# A nanobody against a bacterial thiol:disulfide interchange protein

The chemical problem at this site is its mixed surface. A binder has to cover greasy side chains on helices and strands while also accommodating charged residues and the polar backbone of a loop. The target is a thiol:disulfide interchange protein from Gammaproteobacteria, and the binder is a nanobody. All structures and binding outcomes here are computed predictions, and none came from an assay.

Target sequence: MENTTDEFISKGMRSYIEKLDTITYKAPDEKYVIGVFTDITCGFCQKLHSDLQSYLDKGITIKFIAYPRAGMNSMIARNMASVWCADDKPAALTRAMKGDGLPEKQPTKACMDSIQSQFNAGNIFKLSGTPSGLSLKGEPMVFAGLRDPDQILNSLKTANQKK

Starting nanobody: EVQLVESGGGLVQPGGSLRLSCAASGRTSDITAMGWFRQAPGKGRELVASIFVPVDDTYYPDSVEGRFTISRDNAKRMVYLQMNSLRAEDTAVYYCAAHTFKNIRVYVEYWGQGTQVTVSS

Modelled complex:
């Protein structure tokens, strides 16, 4: 099936995300990779994070992309910049999602610029909310929410069987 | 929403060159990709060059790679197609296209009216 326009758009989106400084939780037996736009104050994002181990156990690596919903002039954006610039970013993100604290160090300008670039990606992609995701390898897929690891896995399996 | 206007088509001899221009107007800040398509008589529309705007990645099919170059001027909201070493089989109506996201799942495509390129002795 050849639709070069649709293929280029998918490759362009993935190329753009690849250049972003995402926070990655890698599955031990990686079968799928998804990108997920997230906000540390979003309840559904926090719920996804509580299910994170289930995604990883199913072979789904997740790369989190910062999307502070209140915008770049918000406390949320500054707090997310501190998380994305932490020495152990996955640990810092998990603590933030659980409400267990934020890094004490103020974010640098470079960290804020990184969050700005990730926020811009979400705006370019016209997110309907957080969490929103897309597959980063295999068949192009978009998720307008991520509430059930089993359903996400089944969707990824089904799409990649249609090759 | 987005309007596209092509110019620069015409008659050219084999081996010659043409430069097509595409002016974008309207809500151009939402454009994520731009490209050039062509349609020869009796054939379907085919992509000949595209650029993914956020990172300026370009794409060309084998039939034109090395001969055609897409470029963009952000400030002027212009996209160009430089066509070199033109051949008779490049004869077609050339269309400028722009792609925008309506949301993360849906693309919206805008098309110009086309400009004729004829390569003939």
């Amino acid at each position: 099936m050849e639709n070069t326009t649709d293929e280029f758009i998918s490759k362009g989106m993935r190329s753009y995300i690849e250049k972003l400084d995402t926070i990655t939780y890698k599955a031990p037996d990686e079968k799928y990779v998804i990108g997920v736009f997230t906000d540390i104050t979003c309840g559904f994002c926090q719920k996804l994070h509580s299910d994170l181990q289930s995604y990883l156990d199913k072979g789904i690596t997740i790369k989190f992309i910062a999307y502070p919903r209140a915008g770049m002039n918000s406390m949320i954006a500054r707090n997310m910049a501190s998380v994305w610039c932490a020495d152990d970013k996955p640990a810092a993100l998990t603590r933030a999602m659980k409400g267990d604290g934020l890094p004490e160090k103020q974010p640098t300008k470079a960290c804020m610029d990184s969050i700005q670039s990730q926020f811009n990606a979400g705006n370019i992609f016209k997110l309907s909310g957080t969490p929103s995701g897309l597959s980063l390898k295999g068949e192009p897929m978009v998720f307008a929410g991520l509430r059930d690891p089993d359903q996400i896995l089944n969707s990824l399996k089904t799409a990649n069987q249609k090759k | 929403e987005v309007q596209l206007v092509e110019s620069g088509g015409g008659l050219v001899q084999p081996g010659g060159s043409l430069r097509l221009s595409c002016a974008a107007s309207g809500r151009t800040s939402d454009i994520t990709a731009m490209g050039w398509f062509r349609q020869a008589p009796g054939k379907g529309r085919e992509l000949v060059a595209s650029i993914f705007v956020p990172v300026d990645d370009t794409y060309y099919p084998d039939s034109v790679e090395g001969r055609f170059t897409i470029s963009r001027d952000n400030a002027k909201r212009m996209v160009y197609l430089q066509m070199n070493s033109l051949r008779a089989e490049d004869t077609a109506v050339y269309y400028c296209a722009a792609h925008t996201f309506k949301n993360i799942r849906v693309y919206v495509e805008y098309w110009g009216q086309g400009t004729q390129v004829t390569v003939s002795s």

Numbering is sequential along each chain and follows no antibody scheme. Each mutant was built on, and compared with, the best design so far, called the working design. Mutations always refer to the nanobody, and target residues are labelled as such.

## The N-terminal helix and the edges of the site

In p.Tyr59Asp + p.Tyr107Val, CDR2's Tyr59 had rested on target Phe8, and CDR3's Tyr107 on target Ile9 and Met13. The prediction: no real change in binding, so the starting design stayed. Asp59 formed a salt bridge with target Lys11, Val107 had no steady contact, and the binder's Asn103 gained hydrogen bonds to target Lys126 and Ser128. Polar gains may have offset lost packing.

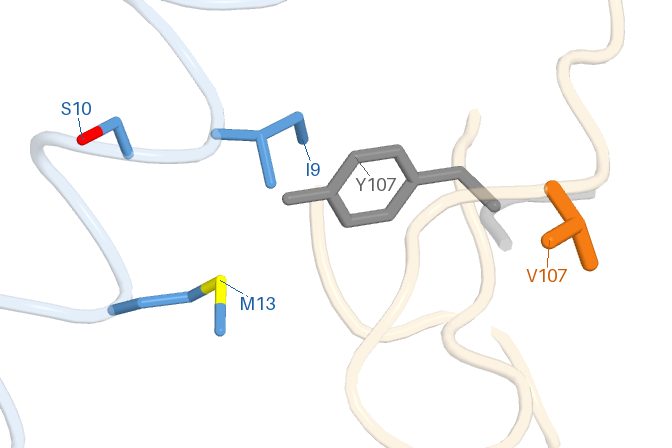
p.Tyr107Val near target Ile9, Ser10 and Met13, with the old side chain gray, the new one orange and target residues blue. In every panel, a dashed line is a polar contact in that particular model; the description keeps to bonds found in a majority of the models.

With p.Thr32Asp + p.Arg105Trp, the residues replaced had touched target Ile124 (from CDR1) and Val142 (from CDR3), respectively. This mutant was predicted to be on par with the working design and was not kept. Asp32 paired with target Lys126, and Trp105 spread over target Val142, Phe143 and Ala144. Other contacts disappeared, including a backbone hydrogen bond from the binder's Ile104, perhaps cancelling those gains.

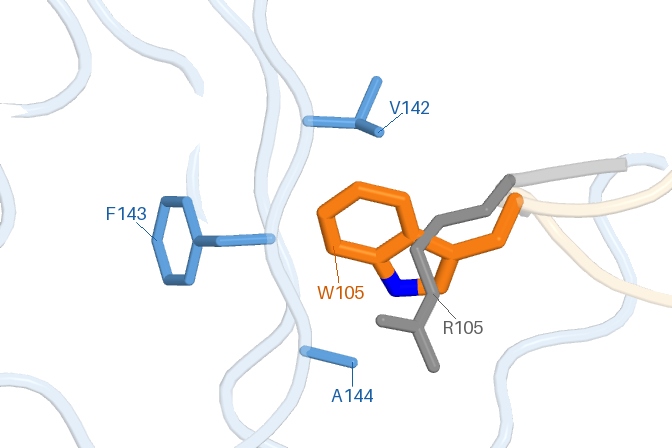
p.Arg105Trp beside target Val142, Phe143 and Ala144.

Next came p.Asp57Gln + p.Asn103Gln. Asp57 in CDR2 had hydrogen-bonded to target Ser15, while Asn103 in CDR3 only grazed target Phe125 and Lys126. Carrying both, the binder formed a weaker predicted interaction. It could not be placed reliably, so the contacts offered no explanation.

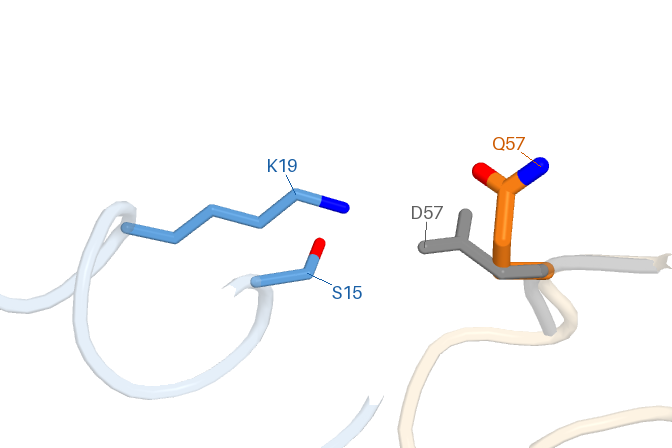
p.Asp57Gln, overlaid on the earlier pose, near target Ser15 and Lys19.

The pair p.Asp30Leu + p.Ser50Arg changed CDR1's salt bridge partner for target Lys126 and a small CDR2 residue against target Phe8. The result was a worse predicted binder, with an uncertain pose. Leucine cannot form a salt bridge, and arginine may have been too bulky and charged for that spot.

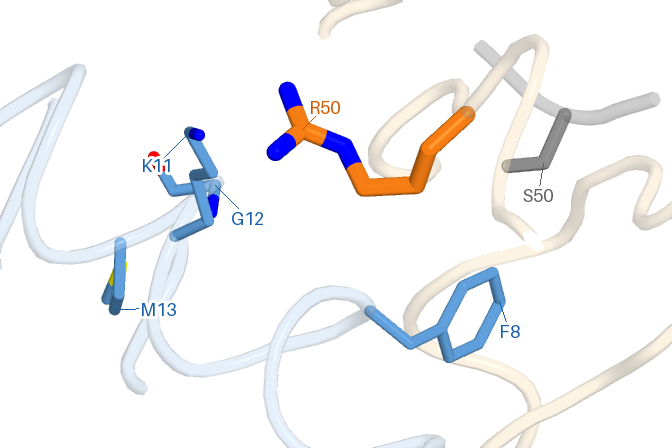
p.Ser50Arg near target Phe8, Lys11, Gly12 and Met13.

## Between the helices and along the loop

In p.Phe101Leu + p.Asn103Glu, the old CDR3 ring had bridged target Ile9, Met13, Ile124, Phe125 and Lys126, while Asn103 was peripheral. Binding was predicted to be looser, and no dependable pose emerged. Leucine may have covered too little of that patch, though the added charge could also have mattered.

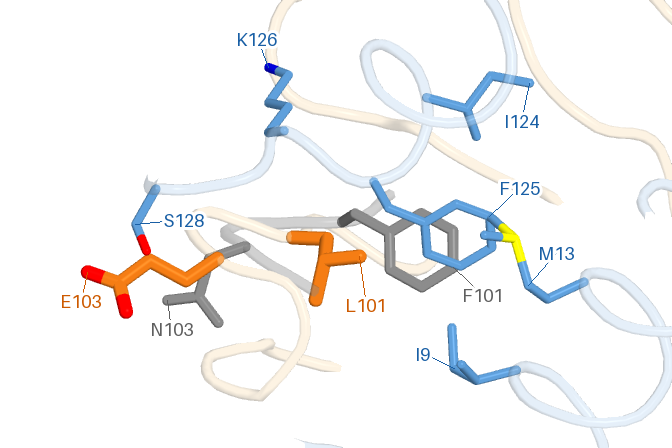
p.Phe101Leu + p.Asn103Glu among target Ile9, Met13, Ile124, Phe125, Lys126 and Ser128.

Another mutant was p.Asp30Glu + p.Ile104Thr. Asp30 had paired with target Lys126. Ile104 in CDR3 had nestled against target Met13, Phe125, Leu127 and Val142, with backbone hydrogen bonds to target Phe125 and Lys126. The mutant's modelled interaction was weaker and its placement unclear. Since glutamate kept the charge, I would suspect the smaller, polar threonine in its greasy surroundings.

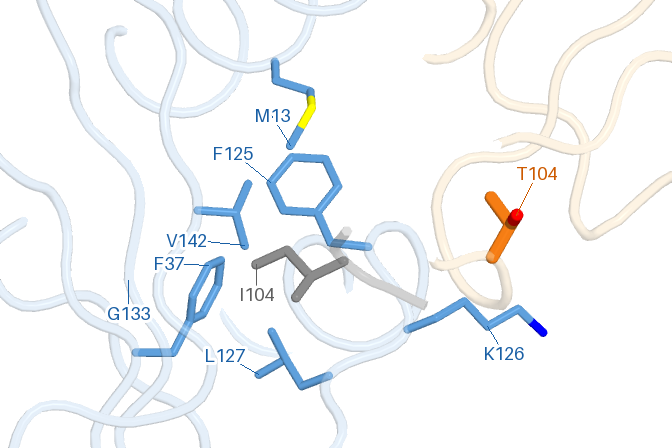
p.Ile104Thr, overlaid on the earlier pose, near target Met13, Phe37, Phe125, Leu127 and Val142.

For p.Ser50Gly + p.Phe52Ala, both original CDR2 residues had touched target Phe8, and Phe52 also covered target Gly12 and Met13. The prediction: a worse binder, without a trustworthy pose. Glycine leaves room on a helix for a ring to lie close, and alanine probably could not fill that space.

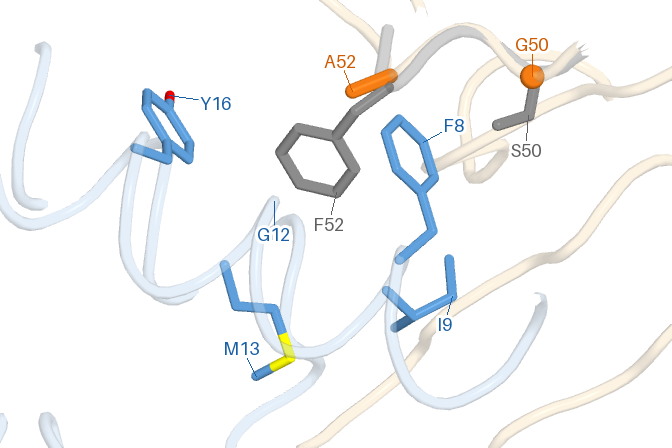
p.Ser50Gly + p.Phe52Ala, overlaid on the earlier pose, near target Phe8, Gly12 and Met13.

In p.Tyr59Trp + p.Ile104Trp, the outgoing residues were the tyrosine on target Phe8 and the isoleucine beside target Phe125 and Leu127. This binder was expected to be looser, and its position was unresolved. Tryptophan may have been too large at either spot.

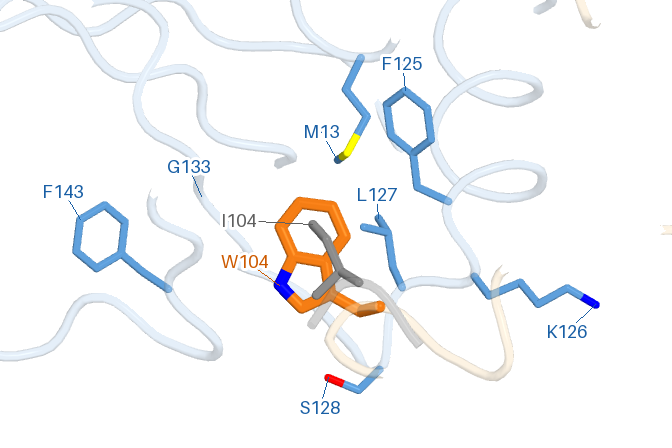
p.Ile104Trp near target Met13, Phe125, Leu127 and Gly133.

The mutant p.Asp57Ile + p.Ile104Phe replaced the hydrogen bond partner of target Ser15 and that same isoleucine. Carrying these, the binder formed a much stronger predicted interaction and became the working design. The pose shifted, and Ile57 settled on target Tyr16. Phe104 reached target Phe37, Ser132, Gly133 and Leu134 while keeping its backbone bond to target Phe125. The binder's Thr32 also gained a hydrogen bond to the backbone of target Ile124. Better burial of nonpolar surface was the likely reason, though neither mutation was tested alone.

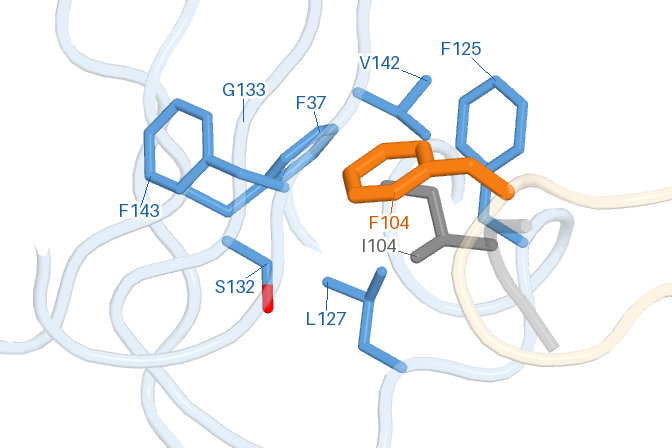
p.Ile104Phe among target Phe37, Phe125, Leu127, Ser132, Gly133 and Val142.

## The CDR2 face and the rim of the pocket

In p.Phe52Arg + p.Arg105Tyr, Phe52 had lain on target Phe8, Gly12, Met13 and Ile124, and Arg105 on target Val142. The outcome was a far worse predicted binder with no reliable placement. Position 105 had tolerated an aromatic residue earlier, so burying a charge at position 52 was the likelier problem.

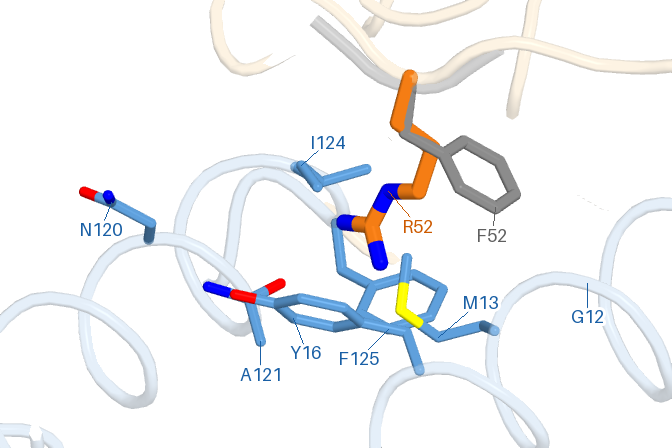
p.Phe52Arg, overlaid on the earlier pose, near target Gly12, Met13, Tyr16 and Ile124.

Then came p.Asn103Asp + p.Arg105Lys. Asn103 by now hydrogen-bonded to the backbone of target Phe125 and Lys126 and to target Ser128, while Arg105 leaned on target Val142. Predicted binding was about level, and the working design stayed. Asp103 kept those bonds and added packing on target Ser128 and Ala144, and Lys105 still touched target Val142. Similar shapes apparently did similar jobs.

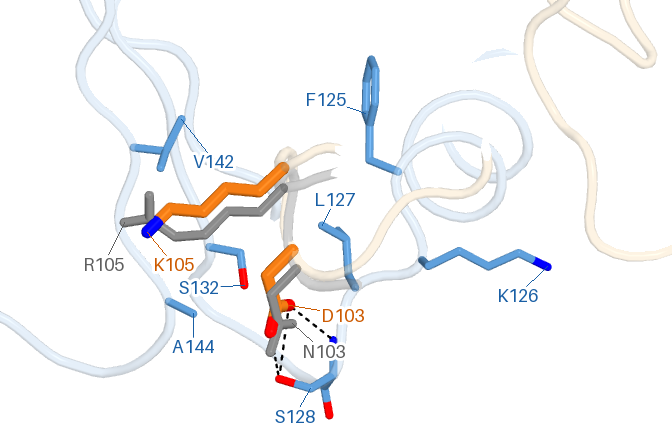
p.Asn103Asp + p.Arg105Lys along target Phe125, Lys126, Ser128, Val142 and Ala144.

With p.Thr32Ile + p.Ile57Ser, the old threonine had packed on target Ile124 and bonded to its backbone, and the old isoleucine had touched target Tyr16. The modelled interaction was weaker than the working design's. The pose moved, leaving both new residues with only glancing contacts. Losing the hydroxyl at 32 and the nonpolar bulk at 57 probably outweighed a regained salt bridge between the binder's Asp30 and target Lys126.

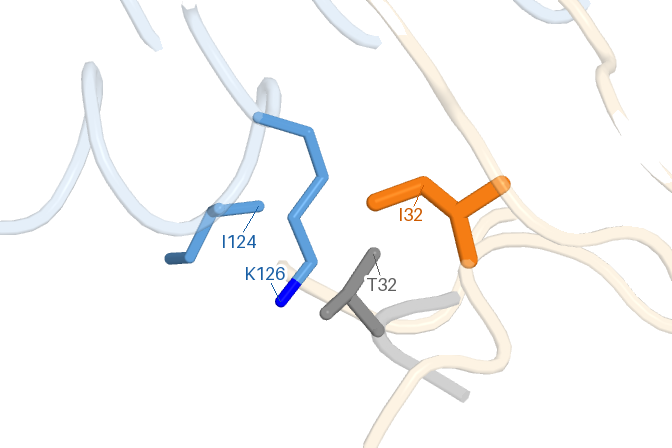
p.Thr32Ile near target Ile124 and Lys126.

In p.Ala33Pro + p.Tyr59Leu, CDR1's Ala33 had touched target Phe8, and Tyr59 had stretched along target Lys11, Gly12 and Ser15. The prediction: a worse binder. The pose shifted, with Leu59 on target Phe8 and Pro33 making no lasting contact. The binder's Thr32 lost its hold on target Ile124, possibly because the neighboring proline distorted CDR1.

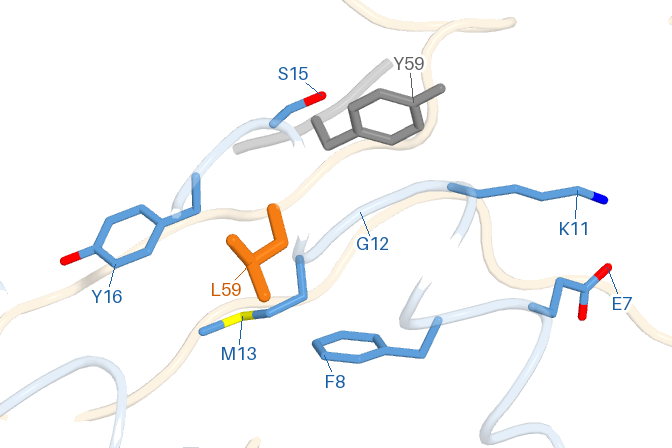
p.Tyr59Leu near target Phe8, Lys11, Gly12 and Ser15.

The pair p.Phe52Met + p.Asn103Gln changed the ring over target Phe8, Gly12, Met13 and Ile124, and the amide bonded to target Ser128. This binder was predicted to be looser. Met52 kept the other contacts but missed target Phe8. Gln103 still bonded to the loop backbone, but traded the side chain of target Ser128 for target Ser132. Either the lost ring or the longer amide could have been responsible.

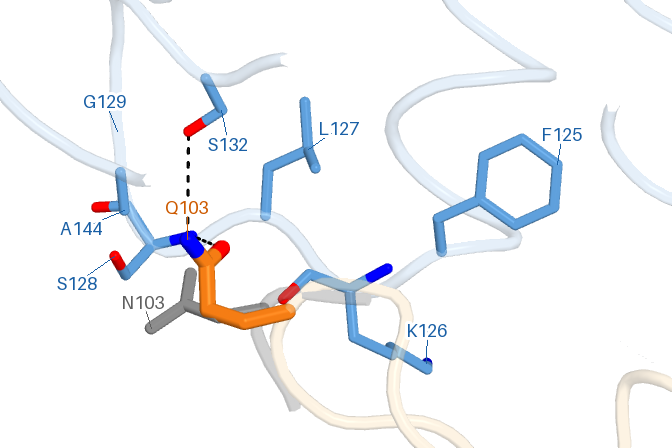
p.Asn103Gln near target Phe125, Lys126, Leu127, Ser128 and Ser132.

## The strand pocket and its CDR3 neighbors

In p.Ala33Met + p.Phe104Leu, Ala33 had touched target Phe8, and Phe104 had occupied the pocket lined by target Phe37, Phe125, Leu127, Leu134 and Val142. Carrying both, the binder formed a much stronger predicted interaction, and this became the working design. Met33 packed on target Ile9. Leu104 gave up target Leu134, gained target Met13 and kept the backbone bond to target Phe125. Target Phe8 lost its contacts with the binder's Phe52, His99 and Phe101 and met framework Glu46. The target's N-terminal helix may have seated better, but the credit could not be divided between the mutations.

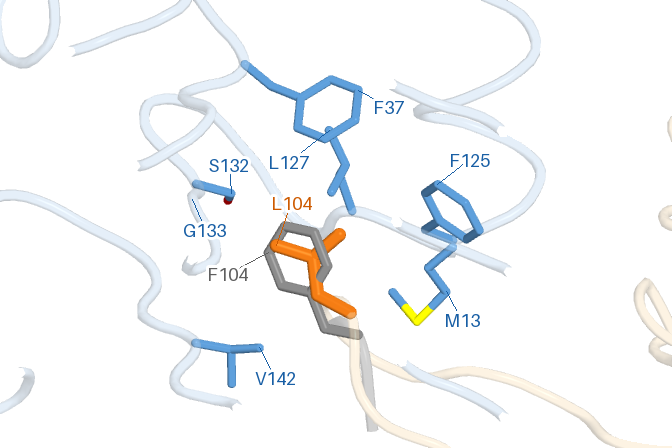
p.Phe104Leu among target Met13, Phe37, Phe125, Leu127 and Val142.

For p.Lys102Gly + p.Glu109Asp, both CDR3 residues had been marginal, with Lys102 brushing target Phe125 and Lys126, and Glu109 brushing target Thr5. The result was a far worse predicted binder, with no settled pose. Such light contacts did not explain it, although glycine may have made CDR3 too flexible.

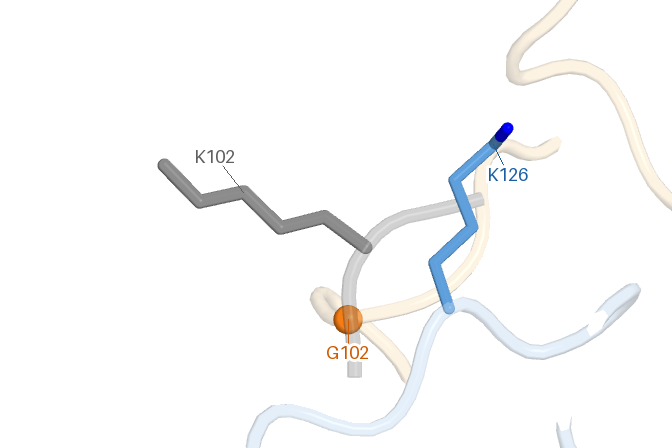
p.Lys102Gly near target Lys126.

In p.Leu104Phe + p.Arg105Ala, Leu104 had filled the pocket and Arg105 had covered target Val142. Binding was predicted to be far looser. Phe104 retained the pocket contacts and added target Leu134, but Ala105 held nothing steadily. The binder's His99 also lost target Ile9, and its Phe101 lost target Lys126. Phenylalanine had served well earlier, so the shortened side chain at 105 was a plausible cause, as was a poorer fit of Phe104 in the Met33 background.

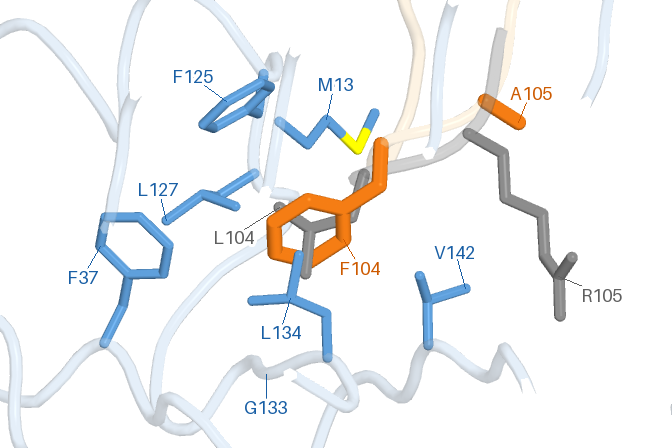
p.Leu104Phe + p.Arg105Ala near target Met13, Phe37, Phe125, Leu134 and Val142.

## What this target wants from a binder

The best design overall carried p.Ala33Met + p.Asp57Ile + p.Ile104Leu. It had a confidently modelled interface and was predicted to bind far better than the starting nanobody.

Final nanobody: EVQLVESGGGLVQPGGSLRLSCAASGRTSDITMMGWFRQAPGKGRELVASIFVPVDITYYPDSVEGRFTISRDNAKRMVYLQMNSLRAEDTAVYYCAAHTFKNLRVYVEYWGQGTQVTVSS

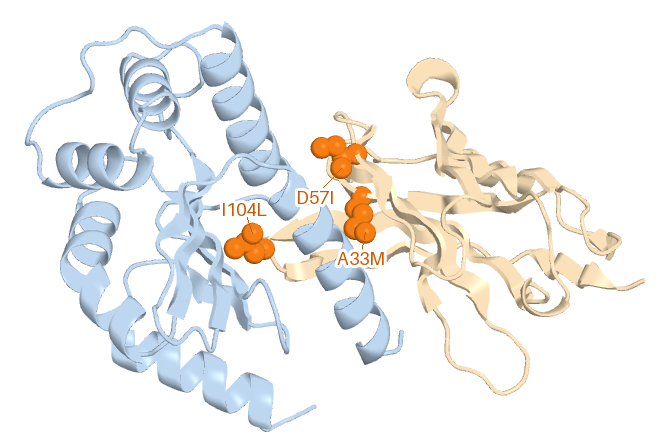
The final complex, with the target pale blue, the binder pale orange and side chains that differ from the start as orange spheres.

The predictions favored a substantial nonpolar side chain at binder position 104, in the pocket formed by target Met13, Phe37, Phe125, Leu127 and Val142. Leucine ended up there, and phenylalanine also featured in a large gain. They favored keeping the binder's Phe52 and Phe101 across the helices, with Met33 on target Ile9, Ile57 on target Tyr16, and Tyr59 along target Lys11 to Ser15.

The favored polar contacts were short and often directed at backbone: binder Thr32 to target Ile124, and asparagine or aspartate at binder position 103 to the loop around target Ser128. Binder position 105 seemed to need enough length to reach target Val142, as arginine, lysine and tryptophan all did.

The predictions argued against shrinking the central rings, putting a charge at 52, or using threonine or tryptophan at 104. Proline at 33, glycine at 102 and alanine at 105 also appeared in poorer mutants, and new salt bridges to the target's lysines came with no net gain. Because every mutant carried a pair of mutations, each of these preferences remains an inference.